# An antibody against carbon monoxide dehydrogenase subunit G

The site on this bacterial protein posed a mixed chemical problem. Nonpolar side chains from a helix and nearby loops lay beside lysines and acidic residues, so an antibody Fv had to cover a greasy surface while accommodating charges of both signs. All structures and outcomes here were computed predictions, not laboratory measurements.

Target sequence: MKIEGSYDFPAPRPKVWAALLDPTRLAAAMAGCEKLEAVGEGEYRATLKVGVGAVKGTFEGKVTLSDLEPPSRYKMALEGSGGPGFVRGAAALELAEVQGGTRLSYSADVQIGGLIASVGQRMLGGVAKMILDDFFSRMSEQIQE

Starting heavy and light chains: VH: QVQLVQSGAEVKKPGSSVKVSCKASGGSISRQLISWVRQAPGQGLEWMGWIVPVLDKTNYAQKFQGRVIITADESSNTAYMELNSLKSEDTAVYYCAKAYFFFIDFNFNFRLDELKIWGQGTMVTVSS VL: DIVLTQTPLSLPVSLGDQASISCRSSQSLLDSDGDTFLHWYLQKPGQSPKLLIYKVSNRASGVPDRFSGSGSGTDFTLKISRVEAEDLGVYFCSQSGPNYPLTFGAGTKLELK

Predicted complex (target, then binder):
Amino acid sequence: MKIEGSYDFPAPRPKVWAALLDPTRLAAAMAGCEKLEAVGEGEYRATLKVGVGAVKGTFEGKVTLSDLEPPSRYKMALEGSGGPGFVRGAAALELAEVQGGTRLSYSADVQIGGLIASVGQRMLGGVAKMILDDFFSRMSEQIQE
Amino acid sequence: QVQLVQSGAEVKKPGSSVKVSCKASGGSISRQLISWVRQAPGQGLEWMGWIVPVLDKTNYAQKFQGRVIITADESSNTAYMELNSLKSEDTAVYYCAKAYFFFIDFNFNFRLDELKIWGQGTMVTVSS
Amino acid sequence: DIVLTQTPLSLPVSLGDQASISCRSSQSLLDSDGDTFLHWYLQKPGQSPKLLIYKVSNRASGVPDRFSGSGSGTDFTLKISRVEAEDLGVYFCSQSGPNYPLTFGAGTKLELK
């Protein structure tokens, strides 16, 4: 499944860069995040609560950053698993200066398996973009000047 | 930061329809949960329904089921709320709002959370 | 439908006063996961509503710390520690769970004596 998009932050690029690499800010912007730890340089481990009531579970995830070119771009490898399935993939992120702030562009290729893979790829792609927009919106609130 | 700008005030006759627009800027409407709420003069707020355009999914309050149609047009970055068979008690200010959301299961059913960003409102007056 | 009852409906104050607004739900708003989706909005004259407090006690971005929310189950309170002129308007509580539809309280008008 391929996911592409962008988000415009009303903040200077170095500030957006610093926020995206700050585990405290990342945890605050992740809906359902119970735990986010930096476990090495460029390495993060996360625990997320997903779902409600009788259809709930925990997702364990790992994100590894690479090819960092501050304050402009980096790559990430991601993997996560829980009761409903797994996610594994890679993403490239780029920050560019634009009028009034910073544009983040992202491109990711992910594999999804288990129970959640039975949902059509179009629906999963739409939900993924909604989750990302929510995340970036929360990040933007935290880094407001 | 998404901003929502609504169409101008309208005066309608009973039995007619109104279609209020809600144009997004600073973000794509298709990836938002857009809710519609109305406020009659001197009364409280009343939720009408929502749309998630990227999923082509809507949910309507039972009170408005059969009279309200909520749509979105990605090319114009605009959501619409159409209310049919207007009555004098439909006189109100109509708001669109971006809602935060919460998943209630792994079939991507949603529950609305708070209404974060509101349009400026559209006064619809229904009079003979 | 869940009914939210606000008291008082009108709250005359002097600037600098403390203010307290109650919202009572017809049924518990506590989700099975321990979450409570009770929110507060302020509507100033001629304006659309603006989010103040979400999920009982969390201040929205840009909301001064003189605003605080509290409560659980069926009883919720919004407090303003020191009323300023910009705080005048109508306050609504709202719930967005456990079930549809979303509902709102009738509002509390905070106004000068």

Residues are numbered sequentially along each chain, and each variant was built on the best design so far.

## The heavy CDR-H3 loop

Heavy Y100→L together with heavy F106→I scored below the starting design. Y100 had lain against target R138 and hydrogen-bonded to E141, while F106 had covered target V50, V55 and P84. The variant could not be placed reliably. The smaller aliphatic side chains offered neither a hydroxyl nor a flat ring, but either mutation might have caused the decline.

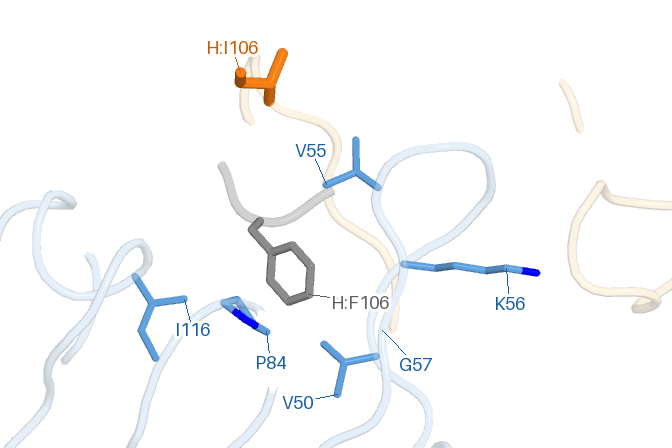
Heavy F106→I laid onto the earlier pose near target V50, V55 and P84, with the old side chain gray, the new one orange and target residues blue. Throughout, dashed lines are the polar contacts of just the one model drawn; a bond that most other predictions lack is treated as absent in the text.

Heavy I104→P scored about level with the start and was not kept. Isoleucine had touched target V52, whereas proline met V127. Heavy F103 lost V127 and heavy F101 gained target I131, suggesting that the loop could redistribute its nonpolar contacts at little cost.

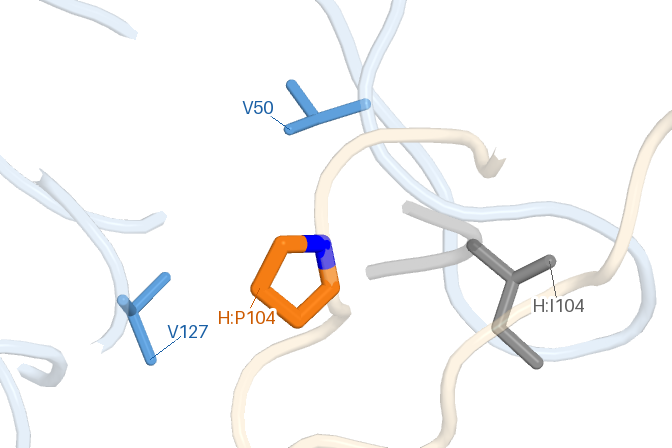
Heavy I104→P near target V50 and V127, with the old binder laid onto the new pose.

With heavy F103→Y, the score fell below that of the start. Phenylalanine had rested on target V127 and I131, and the tyrosine variant had no dependable pose. A hydroxyl may have been costly to bury among side chains unable to hydrogen-bond with it.

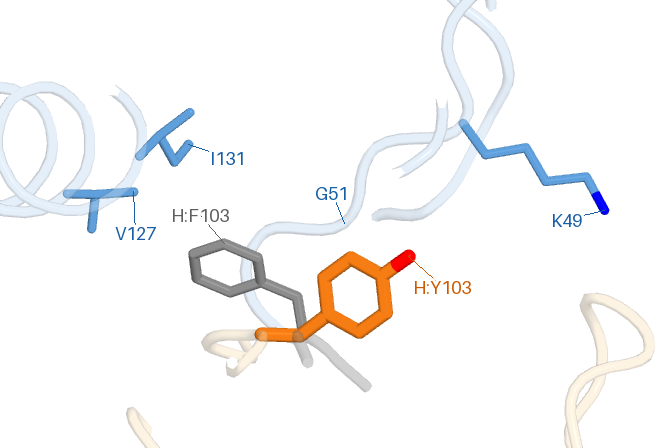
Heavy F103→Y beside target K49, G51, V127 and I131.

## The polar rim

Light S61→Y, in CDR-L2, left the score essentially unchanged and was set aside. Serine had only grazed target Q144, and tyrosine lay more fully against it. Extra contact with this polar residue apparently added little.

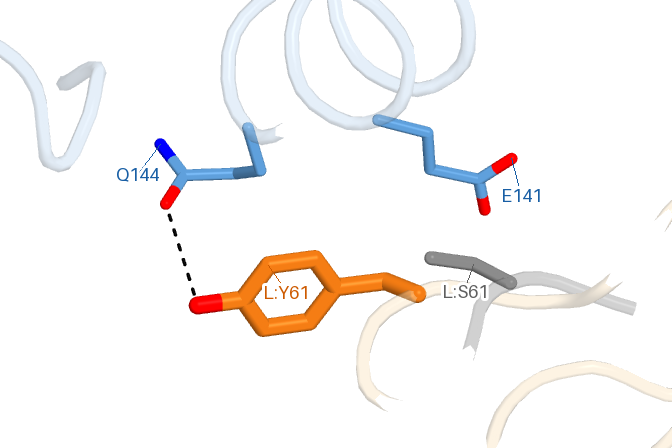
Light S61→Y near target E141 and Q144.

The pairing of heavy R31→M with light D35→L scored below the start. R31, in CDR-H1, had contacted target K129 and formed a salt bridge with D133. D35, in CDR-L1, had formed another with target K49. No trustworthy pose emerged. Removing both charge pairs was a plausible cause, though the effects of the two mutations could not be separated.

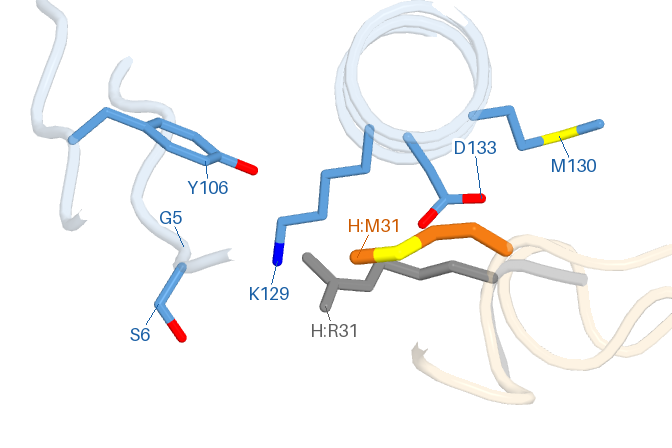
Heavy R31→M near target K129, M130 and D133.

Heavy S28→I scored above the start and became the best design so far. Neither residue made steady contact with the target from this CDR-H1 position, so the contacts did not explain the gain.

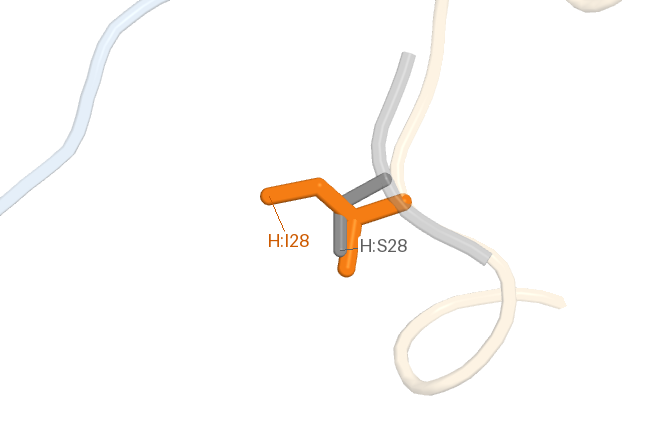
Heavy S28→I, with no target residue close enough to be drawn.

## The helix face and its flanks

Heavy L55→F, in CDR-H2, came in far below the best design so far. Leucine had fitted against M123, V127 and M130 on the target helix, and with phenylalanine the complex could not be modelled with confidence. Both are nonpolar, so the larger, rigid ring probably had an unsuitable shape.

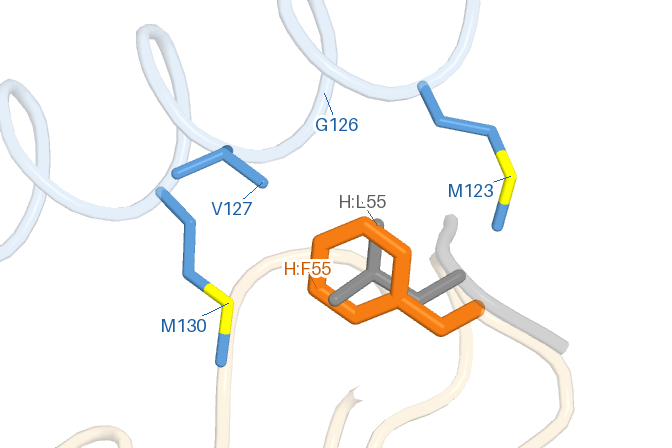
Heavy L55→F beside target M123, G126, V127 and M130.

Light S61→G made no appreciable difference to the score and was not retained. In the best design so far, serine lay against target E141, while glycine merely brushed E145. With tyrosine and glycine both tolerated, this side chain seemed to matter little.

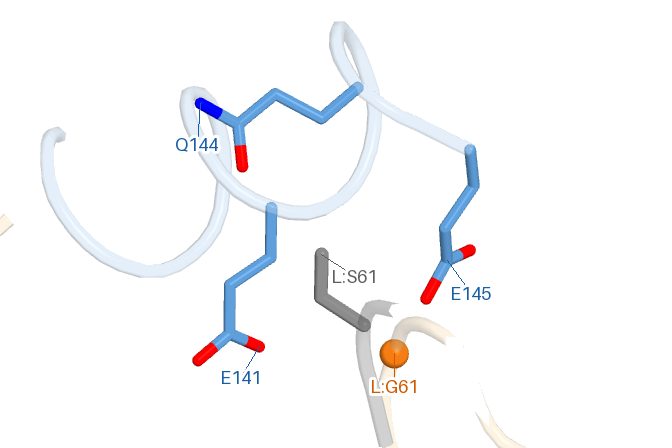
Light S61→G near target E141, Q144 and E145.

Heavy V54→K dropped the score far below the best design so far. Valine had sat against target G126 and M130, and the lysine variant yielded no reliable arrangement. Glycine leaves an opening on a helix that a compact nonpolar group can fill, and a long, charged side chain was probably hard to accommodate there.

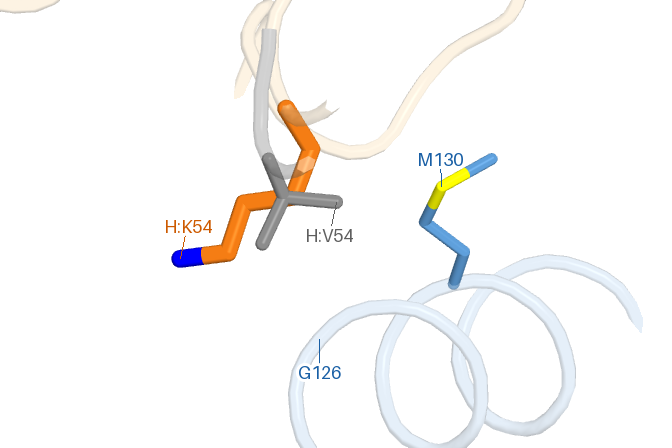
Heavy V54→K opposite target G126 and M130.

Heavy R31→H combined with light A60→F scored above the best design so far, and both were carried forward. Arginine had paired with target D133 but also brought its positive charge close to K129. Histidine, usually neutral, touched both residues without the salt bridge or the like-charge encounter. Light F60 just reached target E141, where alanine had made no steady contact. Heavy K98 also gained a salt bridge with D133, and heavy K116 a hydrogen bond to target S137. Relief of repulsion may have helped, but neither mutation was tested alone.

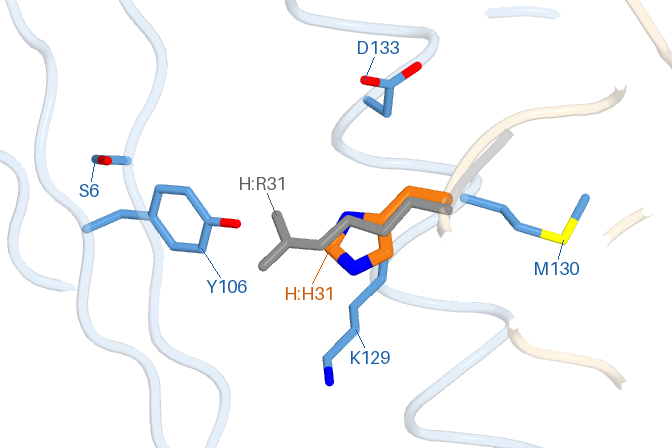
Heavy R31→H beside target K129, M130 and D133.

The variant carrying heavy L55→S scored far below this new best. Leucine had covered target G126, V127 and M130, whereas serine met only M123. Heavy K98 lost a hydrogen bond to target S137, although light S61 gained one to the E141 backbone. Together with the phenylalanine result, this suggested a need for both nonpolar bulk and a leucine-like shape.

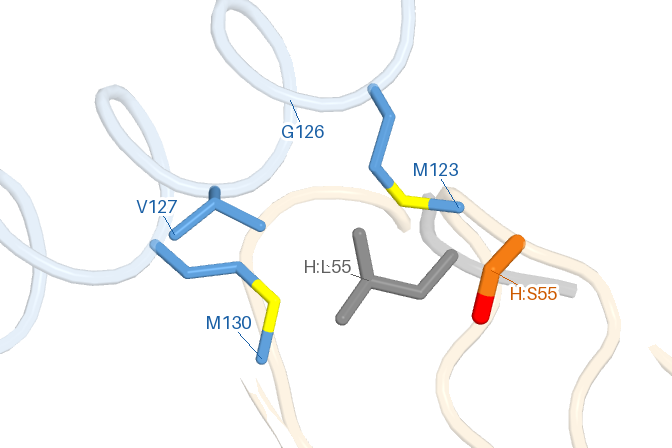
Heavy L55→S near target M123, G126, V127 and M130.

## CDR-H3 against the target loop and helix

Heavy I104→L scored on a par with the best design so far and was not adopted. Leucine preserved the contact with target V52 and added a hydrogen bond between their backbones. Like proline, it suggested some latitude among nonpolar side chains here.

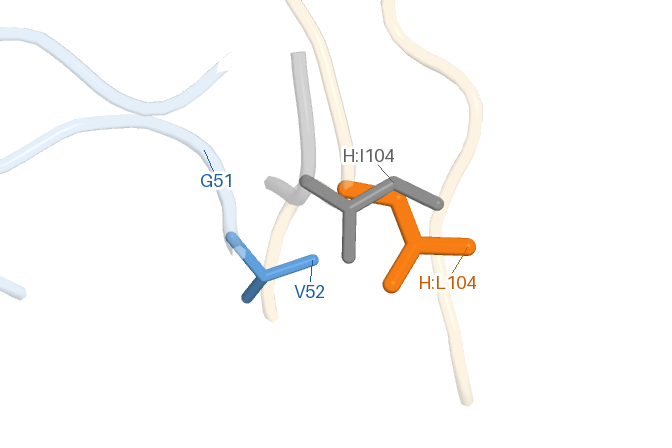
Heavy I104→L beside target G51 and V52.

Heavy F103→V sent the score far below the best design so far. The backbone hydrogen bond to target G51 survived, but valine reached neither V127 nor I131. Heavy L55 also shifted from target G126 to M123, and heavy K98 lost its salt bridge with D133. Since tyrosine had also lowered the score, the position appeared to need a side chain both large and wholly nonpolar.

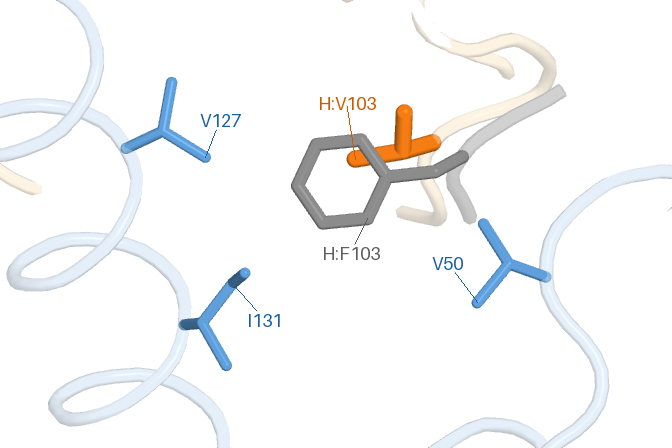
Heavy F103→V near target V50, V127 and I131.

Heavy F110→I likewise scored far below the best design so far. The ring had rested on target M130, and the isoleucine variant gave no credible pose. Aromatic rings interact favorably with methionine sulfur, which may explain why hydrophobicity alone fell short, though the ring might also have supported the loop's shape.

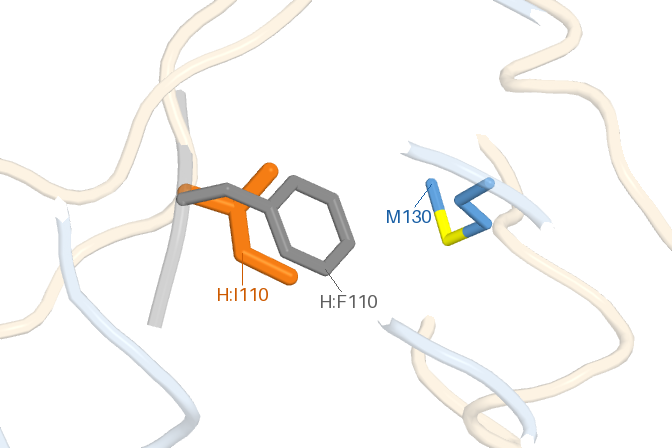
Heavy F110→I beside target M130.

Heavy K116→H scored above the best design so far and was kept. Lysine had lain against target E141, forming a salt bridge with it and a hydrogen bond to S137. Histidine made just a hydrogen bond to E141. Meanwhile, heavy Y100 gained contact with target D134, and light S61 a hydrogen bond to the E141 backbone. The shorter side chain may have let its neighbors settle closer.

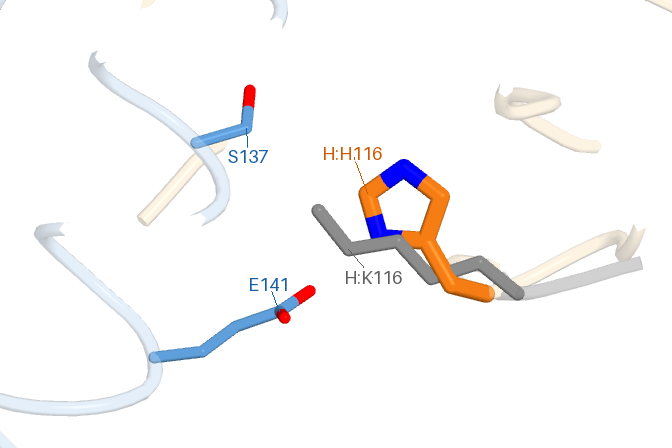
Heavy K116→H near target S137 and E141.

## What the site favored

The best design overall carried heavy S28→I, R31→H and K116→H with light A60→F. It scored far above the start, and its interface was predicted with confidence.

Final heavy and light chains: VH: QVQLVQSGAEVKKPGSSVKVSCKASGGIISHQLISWVRQAPGQGLEWMGWIVPVLDKTNYAQKFQGRVIITADESSNTAYMELNSLKSEDTAVYYCAKAYFFFIDFNFNFRLDELHIWGQGTMVTVSS VL: DIVLTQTPLSLPVSLGDQASISCRSSQSLLDSDGDTFLHWYLQKPGQSPKLLIYKVSNRFSGVPDRFSGSGSGTDFTLKISRVEAEDLGVYFCSQSGPNYPLTFGAGTKLELK

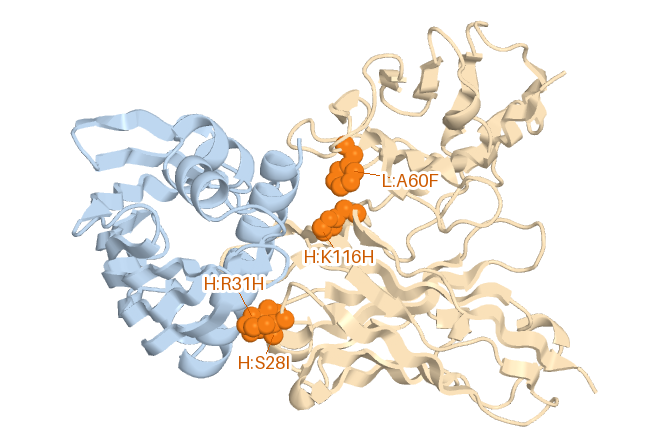
The whole final complex, with the target pale blue, the binder pale orange and side chains that differ from the start as orange spheres.

The predictions favored a closely fitted nonpolar center: compact heavy V54 against target G126, heavy L55 across G126, V127 and M130, and the phenyl rings of heavy F103 on V127 and I131 and heavy F110 on M130. They argued against adding charge or a hydroxyl there, shrinking the rings, or enlarging the leucine. Heavy Y100 and F106 also appeared worth keeping, though they were only changed together.

At the rim, the predictions favored polar partners, without requiring every salt bridge. Histidine suited heavy 116 opposite target E141 and, alongside light F60, heavy 31 near K129 and D133. Heavy K98 paired with target D133, and light D33 and D35 with target K56 and K49. Isoleucine was preferred at heavy 28 for reasons that remained unclear, while heavy 104 and light 61 offered the most freedom.